Q: The target is a helix-turn-helix transcriptional regulator from Priestia: MMNKTKKLYSYKRNEKLIQARKGRELTQKQTAAIFGTSRQYICQIERGERRPGPEFAEKLAKFFAMSVQDLR

The starting binder is a nanobody, numbered sequentially: QVKLEESGGGLVQAGGSLRLSCAASERSSSIFAMAWFRQAPGAEREFVAVIYWKVDTTYYADSVKGRFTISRDNAKVTVYLQMNNLKREDTAVYFCAVQLDPANFLNPRYYDYWGQGTQVTVSS

Modelled complex:
């Protein structure tokens, strides 16, 4: 199986974001409510299935004390 | 500009309770979060608790979990800190602070407005 290499690497969990959220004792639902978005969108970002847009990435980075590169 | 006015501080014996209040000016629609910080003599200002203004989410420093409760009254644009089972290490000046936009709530530099502080002294 040739592992580009596969798109599976684009679905790596964002462990930094997950730990930042859990360190603040926030559920995905609470986080979504804080930012006015859906729990599913937060879940997809954390699982690496979606990349937040530039504006949302900046908000998340500032809130969680992360770099924007860690979120995109 | 948001003005913050704390009240409710004082002298209390260990094991006692106090309730702090912090009233904000009438621009509540711009508030993202309100928080309490405290500063003991010779120490840096440390985070105590935060409440988000548009949702019922709160967060507490480990040192106060289970003893302190942060709450708000949206109509009065006021945040409260109910402090129970007070200990000598809780002695500090308590400051109310406002964050207008999402930012790291643990870091005092990301708060836009601050109250003047109210003294809490816990005697043994």
């Amino acid at each position: 199986m040739m592992n580009k290499t596969k798109k599976l690497y684009s679905y790596k969990r964002n462990e930094k974001l997950i730990q930042a959220r859990k360190g603040r004792e926030l559920t995905q639902k609470q986080t979504a409510a804080i930012f006015g978005t859906s729990r599913q969108y937060i879940c997809q970002i954390e699982r690496g299935e979606r990349r937040p847009g530039p504006e949302f990435a900046e908000k998340l980075a500032k809130f969680f004390a992360m770099s924007v590169q860690d979120l995109r | 500009q948001v003005k913050l006015e704390e009240s409710g501080g004082g002298l209390v014996q260990a094991g006692g309770s106090l309730r702090l209040s912090c009233a904000a000016s009438e621009r509540s629609s711009s508030i993202f979060a309100m928080a309490w910080f405290r500063q003991a003599p010779g120490a840096e200002r440390e985070f105590v608790a935060v409440i988000y203004w548009k949702v019922d989410t709160t967060y507490y420093a480990d040192s106060v979990k289970g003893r302190f409760t942060i709450s708000r009254d949206n109509a009065k644009v006021t945040v409260y800190l109910q402090m129970n089972n007070l200990k000598r290490e809780d002695t500090a000046v308590y400051f109310c602070a406002v964050q207008l936009d999402p930012a790291n709530f643990l870091n005092p530099r990301y708060y836009d407005y601050w109250g003047q502080g109210t003294q809490v002294t816990v005697s043994s």

A: Every structure and every effect on binding here is a computational prediction, not a measurement.

Q: Relative to the starting design, would K54→R be expected to raise or lower binding?

A: Lower it, most likely. The binder's K54, in CDR2, has no steady contact with the target, and arginine keeps its positive charge. Yet the candidate cannot be placed reliably on the target, a setback the contacts don't explain.

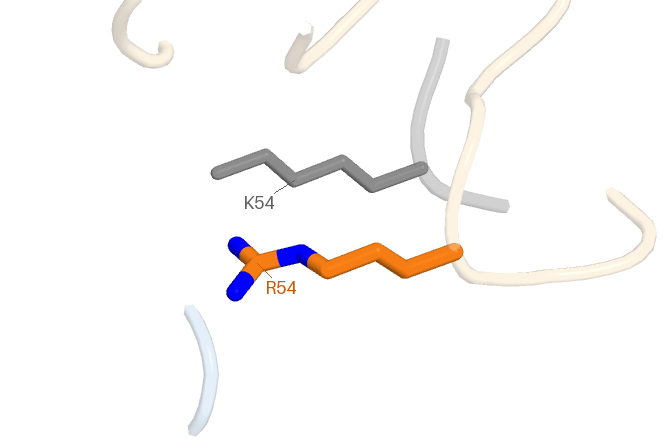
K54→R, with the old side chain gray and the new one orange; target residues, blue in these close-ups, are too distant to be drawn. In every panel, a dashed line is a polar contact in that particular model; the discussion ignores those that don't recur across predictions.

Q: How does N104→G rate as a modification?

A: Harmful, by prediction. In CDR3, N104 hydrogen-bonds to the target's R24, while its backbone bonds to the backbone of target K62. With glycine, the binding position becomes uncertain. Removing the side chain and making the backbone more flexible could undermine both links.

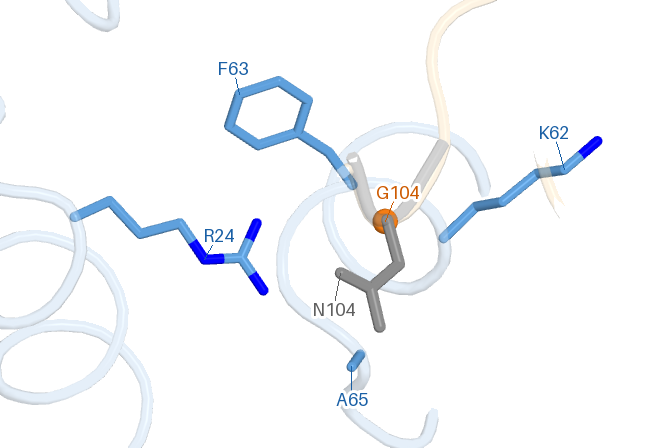
N104→G laid onto the earlier pose, with target R24, K62, F63 and A65.

Q: Does T57→R raise binding?

A: It does, and by a large predicted margin. T57, in CDR2, only grazes the target's L26 and Q30. Arginine lies against target E25 and L26, forms a salt bridge with E25 and hydrogen-bonds to its backbone. A longer side chain seems to fill underused space, with a charge that suits the neighboring acid.

Elsewhere, binder Y52 gains a hydrogen bond to target R24, and V55 moves from target A33 to Q30 and I34. Binder Y59 and K65 give up their contacts with E25. This candidate becomes the baseline.

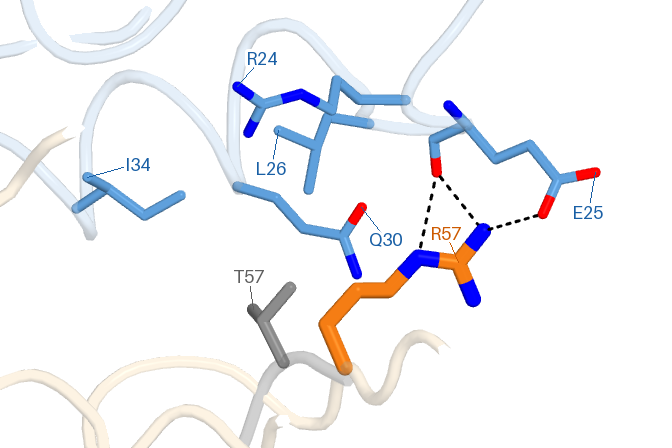
T57→R, with target R24, E25, L26, Q30 and I34.

Q: Would the F105→E variant outcompete the baseline?

A: No, it is predicted to lose badly. The CDR3 residue F105 rests against the target's R24. Glutamate might seem a natural partner for arginine, but no dependable pose emerges. The flat ring probably offers a packing surface that an opposite charge cannot replace.

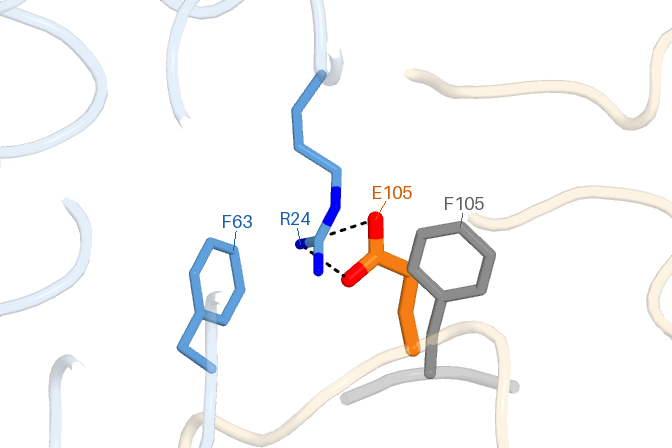
F105→E, with target R24 and F63.

Q: Is P102→L worth pursuing for binding?

A: Not on this baseline, where predicted binding is far worse. P102, in CDR3, sits against a hydrophobic patch formed by the target's I34, F35 and F63. Leucine is also hydrophobic, but it is larger and frees the backbone that proline restrains. Either difference might explain why this candidate finds no convincing placement.

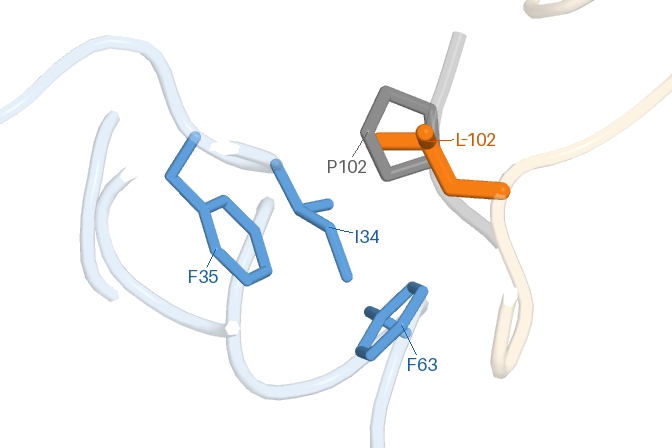
P102→L, with target I34, F35 and F63.

Q: Which direction does binding move with P102→L/Y110→Q?

A: Sharply downward, in the prediction. Besides replacing the proline on the hydrophobic patch, this removes a CDR3 tyrosine that leans on the target's K62. The pose is again unresolved. Leucine alone already fares badly here, so the result says little about glutamine except that it provides no rescue.

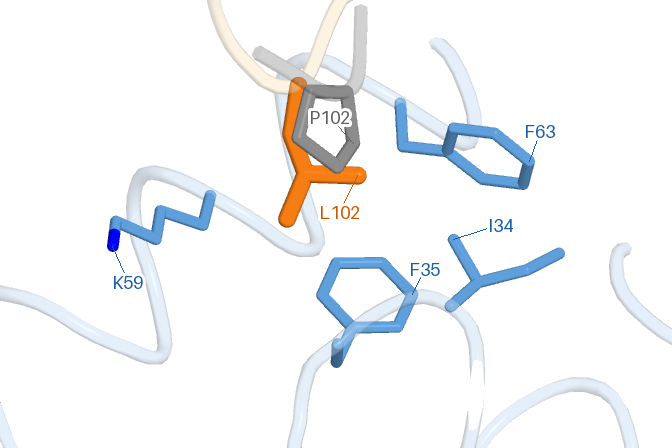
P102→L in the P102→L/Y110→Q candidate, with target I34, F35, K59 and F63.

Q: Would P102→L/A103→G be expected to raise or lower binding?

A: Most likely lower it a great deal. The binder shifts position. L102 touches the target's R24, L26, I34, F63 and F64, and its backbone hydrogen-bonds to R24. Position 103 leaves target K62 and only brushes R24 and L26.

Meanwhile binder F32 loses target I34, Y52 loses its bond to R24, and V55 loses Q30. A well-surrounded leucine apparently cannot make up for the disturbance across the interface.

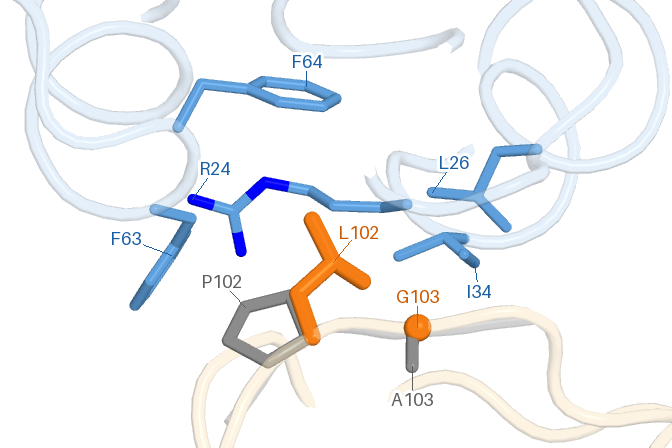
P102→L/A103→G, with the old binder laid onto the new pose and target R24, L26, I34, F63 and F64.

Q: How does A103→G rate by itself?

A: Very harmful, most likely. A103 nestles against the target's K62, and without its methyl group the modelled complex has no trustworthy arrangement. Glycine may cost both that small contact and some of the stiffness that holds CDR3 in shape.

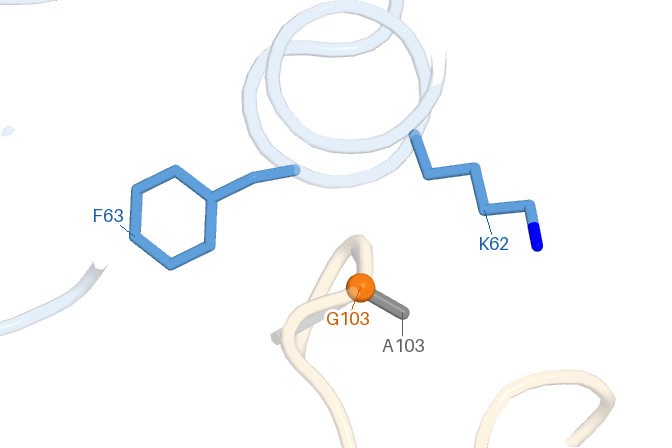
A103→G, with target K62 and F63.

Q: Does F32→E raise binding?

A: It doesn't; it is predicted to lower it. F32, in CDR1, covers the target's I34 and F63, whereas glutamate scarcely reaches I34. A charged group prefers water and is probably a poor neighbor for this greasy surface.

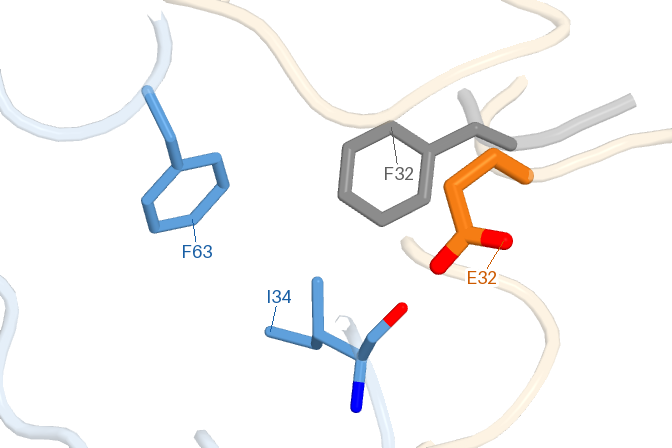
F32→E, with target I34 and F63.

Q: Would the A103→G/Y110→Q variant outcompete the baseline?

A: No, it would plausibly lose by a wide margin. Both original residues press on the target's K62, and both replacements only skim it, with G103 also grazing F63. Binder P102 slips from target I34 and F63 toward K59. Binder V55 regains target A33, but Y52 loses its bond to R24. The glycine is damaging alone, so the glutamine need not be responsible.

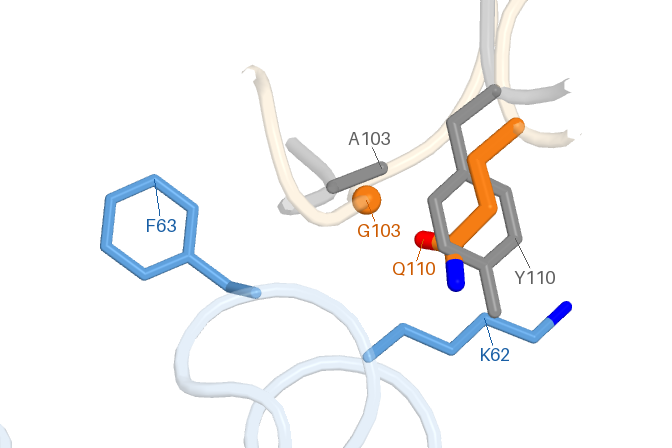
A103→G/Y110→Q, with target K62 and F63.

Q: Is R57→F/N107→D worth pursuing?

A: Yes, it is predicted to bind better. F57 gives up arginine's salt bridge and hydrogen bond to the target's E25 but stays against L26, a good hydrophobic match. Position 107, in CDR3, has no lasting target contact before or after.

Binder D56 gains a backbone hydrogen bond to target Q30, V55 picks up A33, and Y59 switches its hydrogen bond from the backbone of target R24 to that of G23. Binder F32 loses target F63, and Y52 loses its bond to R24. Neither mutation can be credited separately, and both enter the baseline.

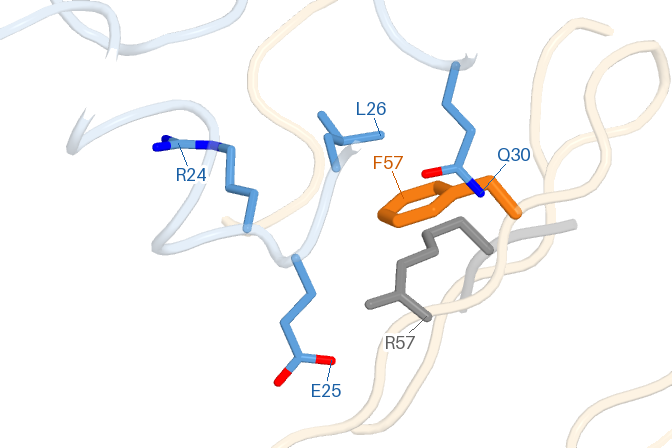
R57→F in the R57→F/N107→D candidate, with target R24, E25, L26 and Q30.

Q: Which direction does binding move with F105→Q?

A: Steeply downward, as modelled. F105 lies against the target's R24 and F63 in this baseline. Glutamine still touches F63 and hydrogen-bonds to R24, but as with glutamate, a polar group seems a poor substitute for the ring.

Binder V55 and D56 lose target Q30, P102 loses I34, and the framework's D62 comes near the like-charged target E25. New contacts from binder F57 to Q30 and L106 to R24 evidently do not compensate.

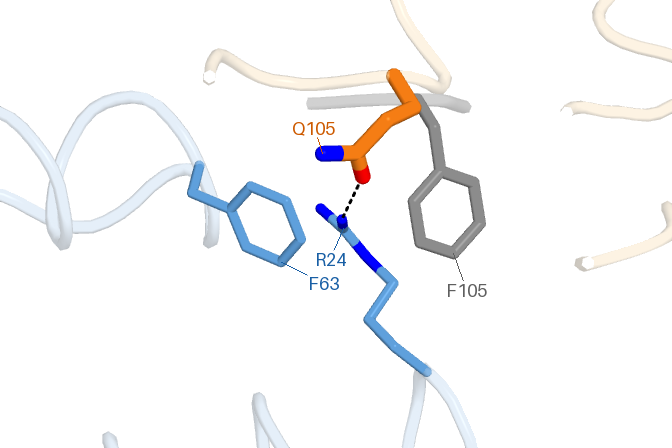
F105→Q, with target R24 and F63.

Q: Relative to the present baseline, would P102→L/Y110→Q be expected to raise or lower binding?

A: Raise it, most likely. Where proline touches the target's I34 and F63, leucine spans F35, K59 and F63, and Q110 keeps tyrosine's contact with K62. Binder N104 gains packing on F63 and L106 on R24. In exchange, binder Y52 leaves F63, A103 leaves K62, and N104 loses its backbone bond to K62.

The same pair fares much worse before R57→F/N107→D, so its value appears to depend on that background, though the contacts don't show why. Both mutations join the baseline, with their separate contributions unknown.

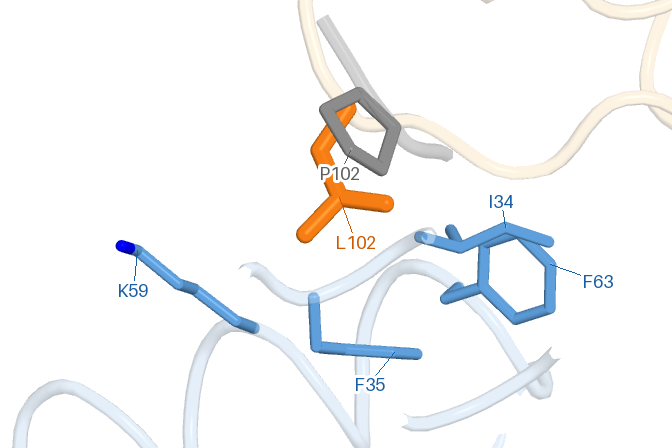
P102→L in the P102→L/Y110→Q candidate, with target I34, F35, K59 and F63.

Q: How does Y52→N/N104→Y rate?

A: Severely harmful, by prediction. Binder Y52 rests on the target's I34, while N104 hydrogen-bonds to R24 and touches F63. After the swap, no reliable pose is found. Asparagine may be too small and polar for I34, and tyrosine too bulky for position 104, but this candidate cannot separate the two effects.

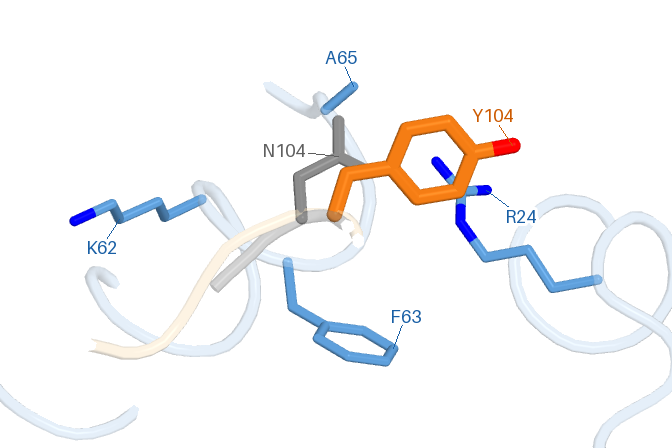
N104→Y in the Y52→N/N104→Y candidate, with target R24, K62, F63 and A65.

Q: Does F32→M raise binding?

A: It doesn't; predicted binding is about flat. F32 by now packs only against the target's I34, and methionine makes just a glancing contact there. Set beside the glutamate result on an earlier baseline, this suggests that staying nonpolar matters more than keeping the ring. The baseline retains F32.

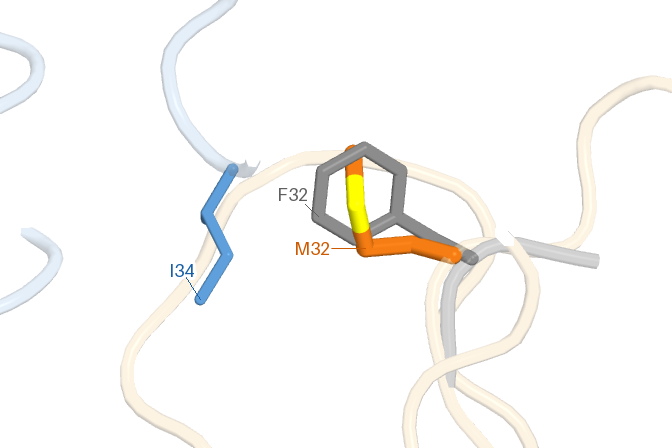
F32→M, with target I34.

Q: Would the Y52→M variant outcompete the baseline?

A: No, plausibly it would lose. Methionine keeps tyrosine's contact with the target's I34 and adds F63, but binder Q110 comes away from target K62. The rigid ring may support the interface better than a flexible chain, although the local contacts alone don't account for the drop.

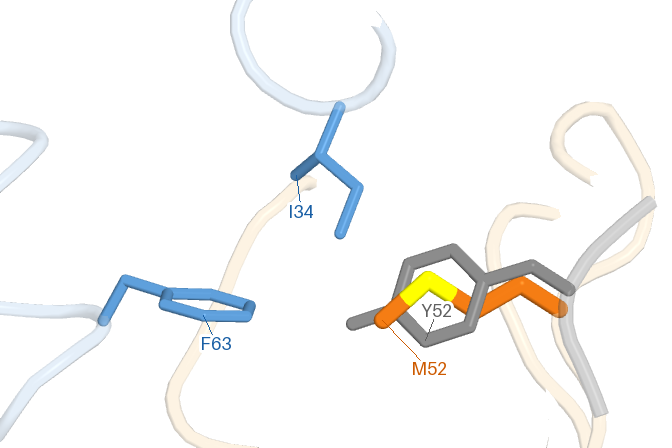
Y52→M, with target I34 and F63.

Q: Which design comes out best overall?

A: The one carrying T57→F/P102→L/N107→D/Y110→Q, with position 57 changed by way of arginine. It is predicted to bind far better than the start, with a confidently modelled interface.

Its sequence is: QVKLEESGGGLVQAGGSLRLSCAASERSSSIFAMAWFRQAPGAEREFVAVIYWKVDFTYYADSVKGRFTISRDNAKVTVYLQMNNLKREDTAVYFCAVQLDLANFLDPRQYDYWGQGTQVTVSS

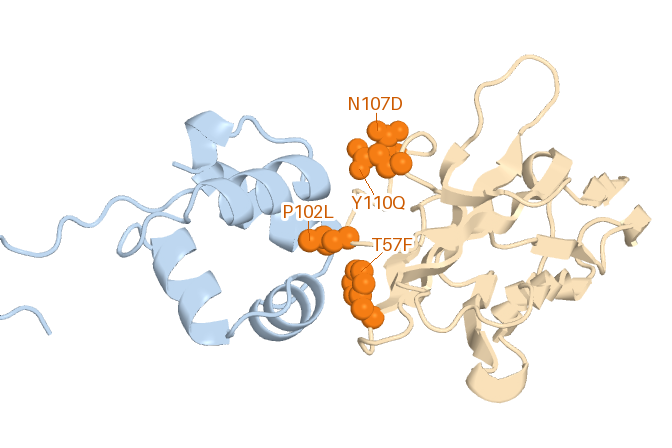
The final complex, with the target pale blue, the binder pale orange and side chains that differ from the start as orange spheres.

Q: What does this target want from a binder?

A: The predictions favor nonpolar cover for the target's helical patch of I34, F35 and F63. Binder Y52, V55 and F32 meet I34, with tyrosine preferred to methionine at 52 and either phenylalanine or methionine acceptable at 32. Binder L102 meets F35, K59 and F63, but is favored only with Q110, which touches target K62, and on the F57/D107 background.

Around target R24, they favor the ring of binder F105 and the hydrogen bond from N104, with L106 alongside. At binder position 57, they favor a large side chain reaching target L26: arginine, or phenylalanine together with D107. Polar links complete the modelled interface, from binder D56 to target Q30, Y59 to G23 and K65 to E25.

They disfavor glycine at binder positions 103 and 104, glutamate at 32, glutamate or glutamine at 105, and arginine at 54. An added hydrogen bond or a matching charge is not enough reason to give up a well-packed ring, and a combination needs reassessing when its background changes.